Mutating a minibinder against the copper chaperone PCu(A)C

The target was the copper chaperone PCu(A)C from Alphaproteobacteria: MRIVILLLIIFYSFTSHAHKFEAENMIIDHPWMKVFNNNGAGYFKIKNIGQTDIELLEVVSESVNNIEMHTIIMEEGVSKMRPIKGGVIVKAGESLEFKPMGYHLMFFDINEKLIEGELMNAYFRFKNSKDLLVKFKVESNKSSHEHEH

The starting binder was: QETERRFNIGGFTVYLHIREEGDDVYVEIRLVPGDGPLDEDDADVLADYFLARLRELYPDKRLRFRVIVQ

The predicted pose of the binder on its target:
């Protein structure tokens, strides 16, 4: 019985690594996206495992004509969404999560058919680091068609 | 100037109420889940989507909003 518990712990550790994209000084964890009407939104966690700050300048993909980084700022009873210009900084040893209603990617004008469960290639570009290939899992949505009534 | 619009998308009925006043645009995004299975993040992802589209429609205005999930 105790041996089975140990094996389960080890197995979970290996499976979690399959959803990570790594560079010398960073880990991109669990990138996922949803698609609506040829546009989409993307999310991930970035961990700075290095000794200096990381600046994510942009995300690009051959599958998407325009990708923007956005954030939502909450001010007393008022929320604002704004594009992020000039990059996103992740301090040494820290993490930043891109999540719904927080930091997020907007994918505008997706130029190929993306299928649920498949991966979309994207390149993360950094100020002082090599480009990193990150594969976004295309997640399901209940309806792919927007209806205005 | 007020506008109200309704969408069925992502397992939700979405109501947009938009009110323009000078340089401000006030938006209420109300998401009503349907009866089918729902991902916990779907409401917030849909809100991100609609806000991005509203930013495109009102590029020179202050976009003030709230999101209500019922």
């Amino acid at each position: 019985m105790r041996i089975v518990i140990l094996l389960l712990i080890i197995f979970y550790s290996f499976t979690s690594h399959a959803h990570k994209f790594e560079a010398e000084n960073m880990i991109i964890d669990h990138p996922w996206m949803k698609v609506f009407n040829n546009n989409g939104a993307g999310y991930f966690k970035i961990k700075n495992i290095g000794q200096t700050d990381i600046e994510l300048l942009e995300v690009v993909s051959e599958s998407v004509n325009n990708i923007e980084m956005h954030t939502i700022i909450m001010e007393e009873g008022v929320s604002k969404m704004r594009p992020i210009k000039g990059g996103v900084i992740v301090k040494a040893g820290e993490s930043l999560e891109f999540k719904p209603m927080g930091y997020h990617l907007m994918f505008f004008d997706i130029n190929e058919k993306l299928i649920e469960g498949e991966l979309m290639n994207a390149y993360f570009r950094f100020k002082n680091s090599k480009d990193l290939l990150v594969k976004f899992k295309v997640e399901s949505n209940k309806s792919s068609h927007e209806h205005e009534h | 100037q007020e506008t109200e619009r309704r969408f069925n998308i992502g397992g939700f009925t979405v109501y947009l109420h938009i009110r323009e006043e000078g340089d401000d645009v006030y938006v209420e995004i109300r998401l009503v889940p349907g009866d089918g299975p729902l991902d916990e993040d779907d409401a917030d992802v849909l809100a991100d989507y609609f806000l991005a589209r509203l930013r495109e429609l009102y590029p020179d205005k202050r976009l003030r909003f709230r999101v209500i999930v019922q």

All structures and binding changes described here were predicted by computer, and none was measured.

Mutant 1. With F to Y at position 7, A to K at 47 and F to A at 50, the predicted result was weaker binding. Binder F7 had rested against target E146, H147 and E148, whereas Y7 made no lasting contact. Binder K47 still met target M101, and A50 gave up a marginal contact.

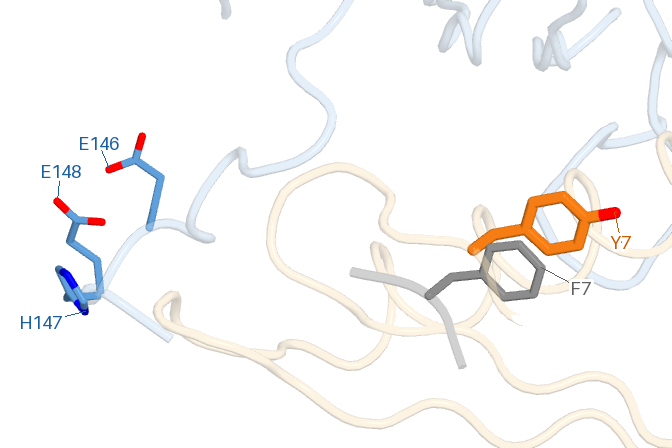
F to Y at position 7, with the old side chain gray, the new one orange and target E146, H147 and E148 blue. Throughout, dashed lines are the polar contacts of just the one model drawn; the text counts only contacts that most of the models share.

Mutant 2. The bottom line on N to H at position 8, D to E at 42 and R to I at 55 was poorer predicted binding. Position 8 lost hydrogen bonds to target H147 and H149, and position 42 its salt bridge to target K34. These losses probably outweighed position 55's added contact with target P83.

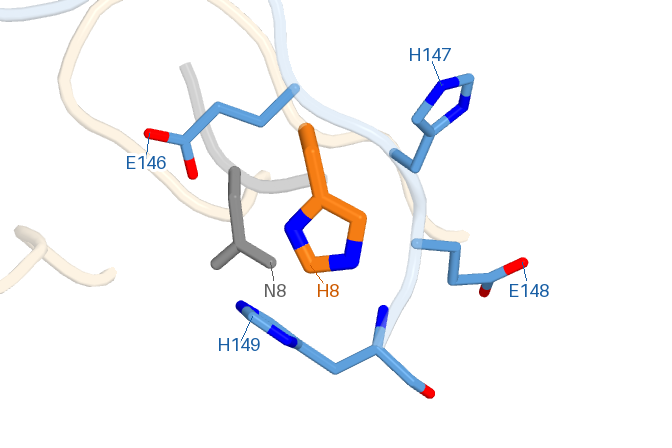
N to H at position 8, beside target E146 through H149.

Mutant 3. With L to I at position 51 and A to L at 52, the binder's modelled hold was weaker. The new side chains reached target M101 and M81, respectively, but binder A47 lost touch with M101. The added bulk may have crowded the helix.

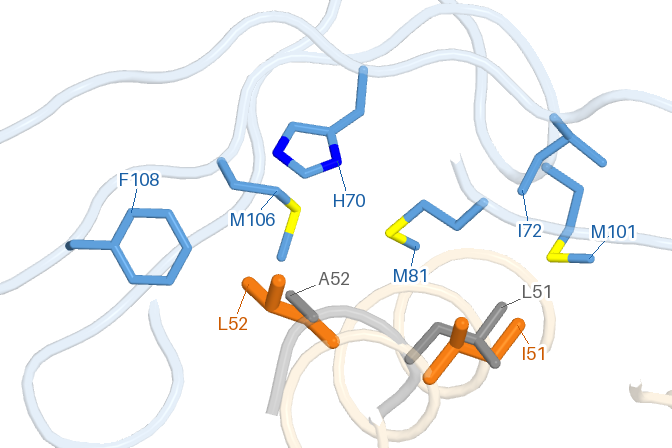
L to I at position 51 and A to L at 52, near target M81, M101, M106 and F108.

Mutant 4. Given E to H at position 56, the binder was predicted to be a far tighter partner. Histidine kept the packing against target F108 and added a hydrogen bond to target E68. Replacing a negative charge with a hydrogen-bond donor probably suited this acidic neighbour. This mutant became the baseline.

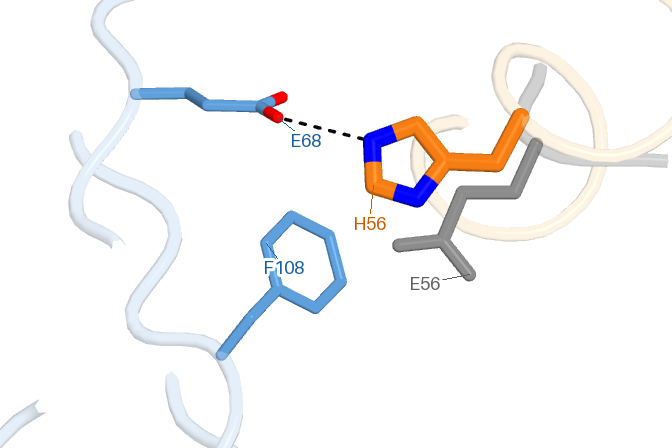
E to H at position 56, with target E68 and F108.

Mutant 5. R to H at position 5 and D to W at 39: computed binding deteriorated sharply versus the baseline. Salt bridges to target E148 and K34 disappeared, as did binder R6's backbone hydrogen bond with target H149. Tryptophan's contact with target H145 was apparently little compensation.

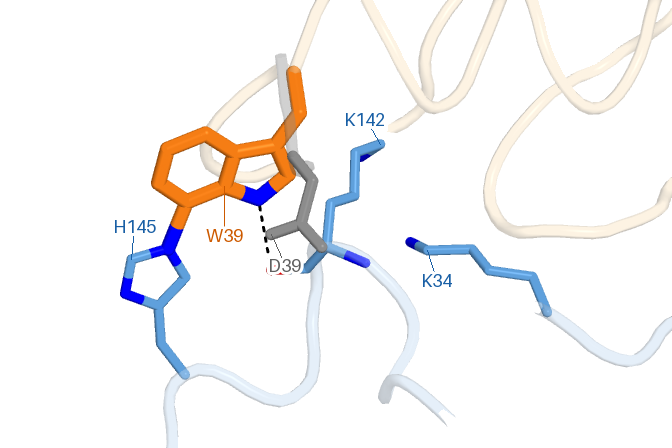
D to W at position 39, with target K34, K142 and H145.

Mutant 6. The mutant with F to H at position 7 and R to P at 64 showed no real predicted gain or loss, so the baseline stayed. Position 7 let go of target E146 and E148. Proline removed both a salt bridge to target E76 and a like charge near target K80, effects that may have cancelled.

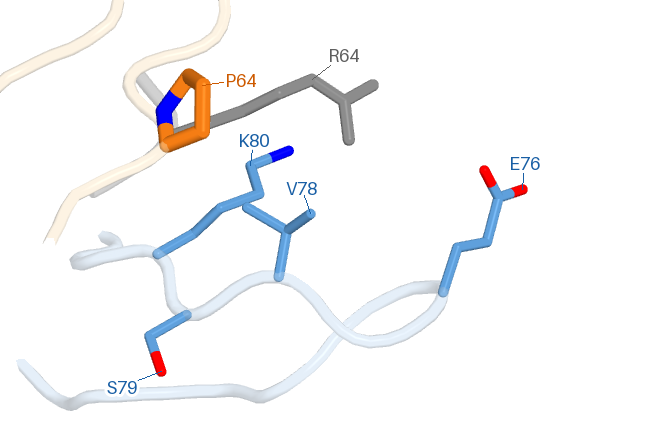
R to P at position 64, with target E76, V78 and K80.

Mutant 7. When the binder took on L to Q at position 46, predicted binding fell. Both side chains lay against target F36, suggesting that this aromatic ring was better matched by leucine than by a polar amide.

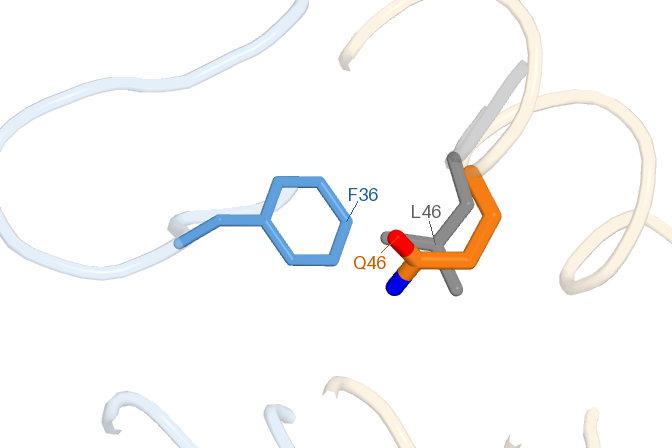
L to Q at position 46, beside target F36.

Mutant 8. The verdict on R to T at position 53 and F to I at 65 was much poorer predicted binding. Binder F65 had nestled among target I72, S79, K80, M81 and M101, with a backbone hydrogen bond to S79. The smaller isoleucine only grazed the target, and threonine lost a salt bridge to target E146. Either mutation could have been costly.

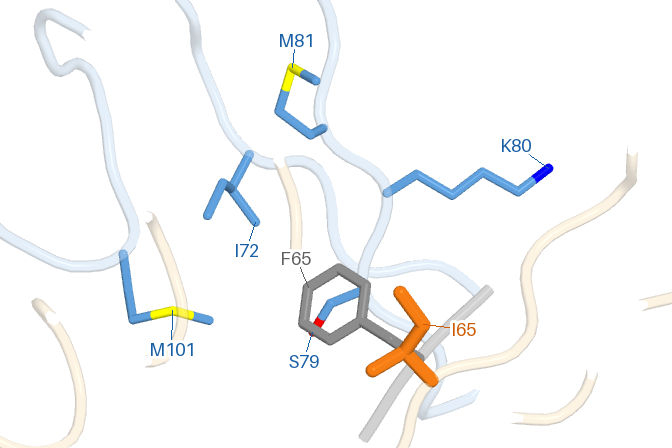
F to I at position 65, among target I72, S79, K80, M81 and M101.

Mutant 9. With D to E at position 41 and R to L at 55, the modelled hold was stronger, and both mutations joined the baseline. Binder E41 stayed on target W32, and L55 on target M81. Leucine may have suited the nonpolar methionine, but the contacts did not explain the gain: several were lost, including binder D39's salt bridge to target K34.

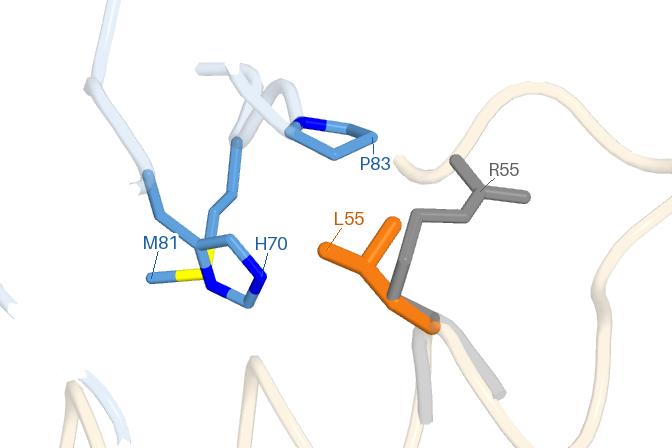
R to L at position 55, with target H70, M81 and P83.

Mutant 10. With D to H at position 42, D to E at 44 and A to G at 52 built in, the binder was a tighter predicted partner, and all three were carried forward. Histidine traded a salt bridge with target K34 for hydrogen bonds to K34 and the N141 backbone, while packing against target F36 and N141 through S143. Binder E44 stayed on target P100 and M101, and G52 only brushed the surface. Histidine's wider reach was a plausible cause, though it was not tested alone.

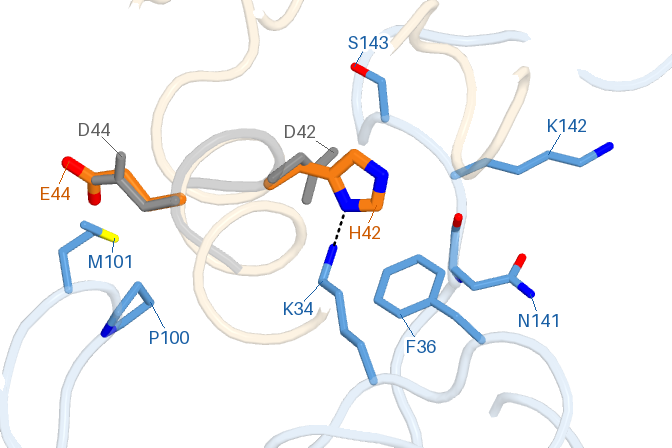
D to H at position 42 and D to E at 44, near target K34, F36, P100, M101 and N141.

Mutant 11. F to H at position 7, this time alone: computed binding held about steady, and the baseline stood. In this background, neither side chain made lasting contact with the target.

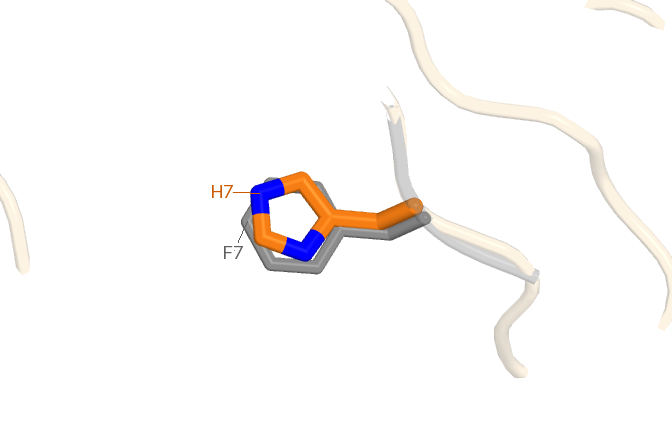
F to H at position 7, with no target residue near enough to draw.

Mutant 12. The mutant with L to K at position 38, D to R at 39 and L to G at 51 was predicted to bind worse and was dropped. Position 39 exchanged hydrogen bonds to target S144 for one to the target N141 backbone, possibly displacing binder H42, which lost that bond. Glycine surrendered most of the packing against target M81, while position 38 stayed out of contact.

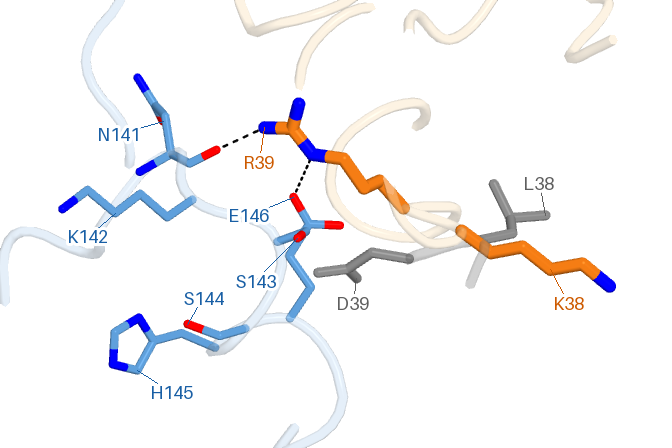
L to K at position 38 and D to R at 39, beside target N141 through E146.

Mutant 13. Taking on E to G at position 28 and R to N at 53 left predicted binding about the same. Position 28 lay outside the interface. Asparagine formed a hydrogen bond to target N39, which arginine had only skimmed, but neither mutation was kept.

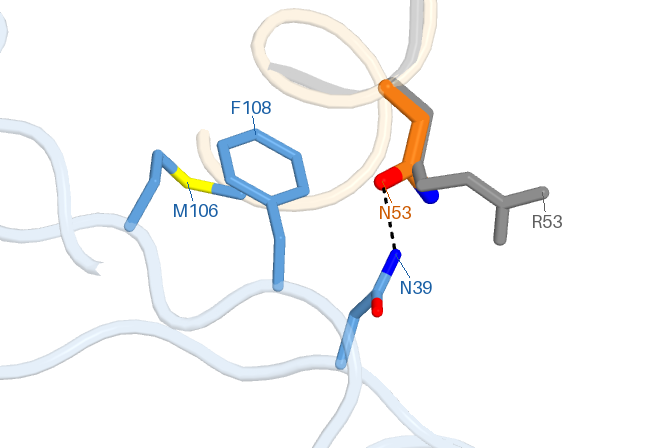
R to N at position 53, with target N39, M106 and F108.

Mutant 14. The upshot of R to A at position 64 was essentially unaffected predicted binding, so arginine stayed. Alanine lost contact with target V78 but removed a positive charge beside target K80, perhaps an even trade.

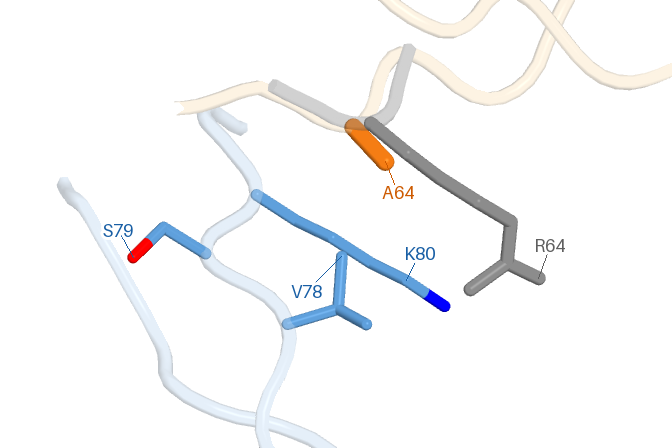
R to A at position 64, with target V78, S79 and K80.

Mutant 15. With I to F at position 9 and D to V at 48, the modelled hold was far weaker. Binder D48 had hydrogen-bonded to target Y43 and the M101 backbone, which a valine side chain cannot do. That loss probably mattered, although binder F9 also moved against target N37, and binder Y49 lost its hydrogen bond there.

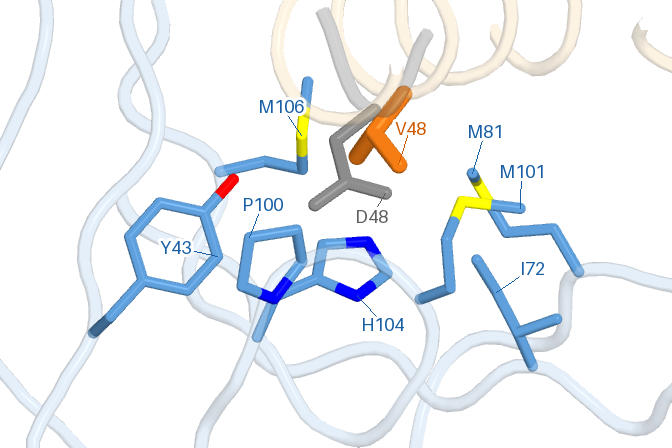
D to V at position 48, with target Y43, M81, P100, M101 and H104.

Mutant 16. Given P to R at position 37 and E to M at 41, the binder was predicted to be much the same partner, and the baseline remained. The new side chains met target H145 and W32, respectively, just as the old ones had, suggesting tolerant positions.

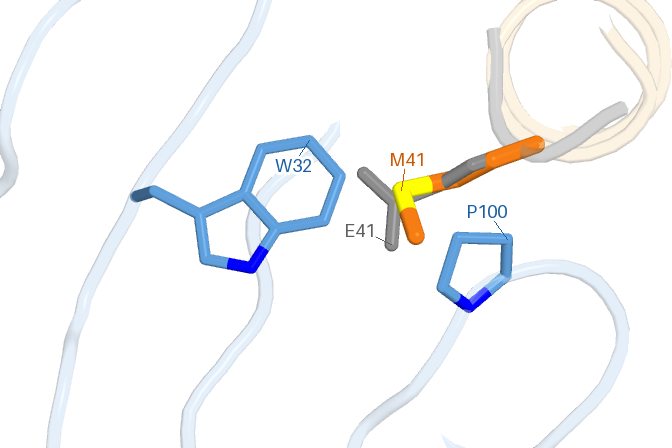
E to M at position 41, with target W32 and P100.

Mutant 17. G to E at position 11 and L to M at 46: computed binding fell far below the baseline. Glutamate put a negative charge near target E146, probably causing repulsion. Methionine kept the contact with target F36, but binder Y49 lost its hydrogen bond to target N37.

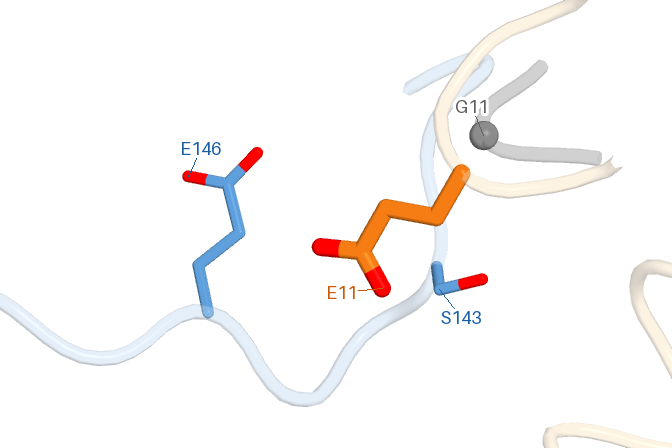
G to E at position 11, with target S143 and E146.

Mutant 18. The mutant with H to F at position 42, D to E at 48 and H to Y at 56 was predicted to bind far worse and was discarded. Position 48 kept its contacts. The likelier cause was the loss of the histidines' hydrogen bonds to target K34, N141 and E68, with tyrosine finding no stable contact at all.

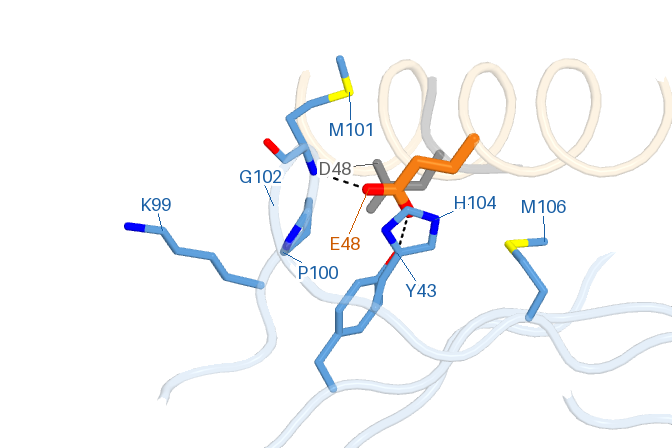
D to E at position 48, with target Y43, P100, M101 and H104.

The best design was mutant 10, predicted to bind far better than the start, with a confidently modelled interface. It carried D to E at positions 41 and 44, D to H at 42, A to G at 52, R to L at 55 and E to H at 56.

Its sequence was: QETERRFNIGGFTVYLHIREEGDDVYVEIRLVPGDGPLDEEHAEVLADYFLGRLLHLYPDKRLRFRVIVQ

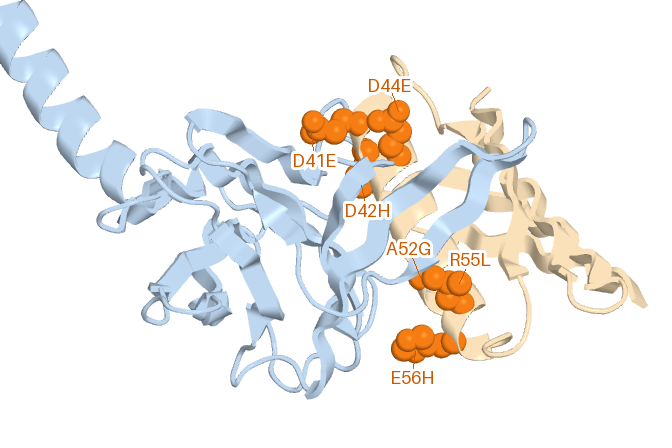
The final complex, with the target pale blue, the binder pale orange and the mutated side chains as orange spheres.

Overall, the predictions favored a binder helix that combined packing with well-placed hydrogen bonds. The clearest preferences, each shown by a single mutation, were histidine at position 56 beside target E68 and F108, and leucine over glutamine at 46 against target F36. Combined mutations pointed to histidine at 42 for target K34 and N141, a carboxylate at 48 for target Y43 and M101, and phenylalanine at 65 and leucines at 51 and 55 around target M81. Binder V45 and Y49 also lined the interface but were never varied.

Positions 7, 28, 37, 41, 53 and 64 tolerated the mutations tried in the final background. The predictions disfavored mutants that included an acid at 11 near target E146, a large side chain replacing aspartate at 39, extra bulk at 52, or lost hydrogen bonds at 42, 48 and 56.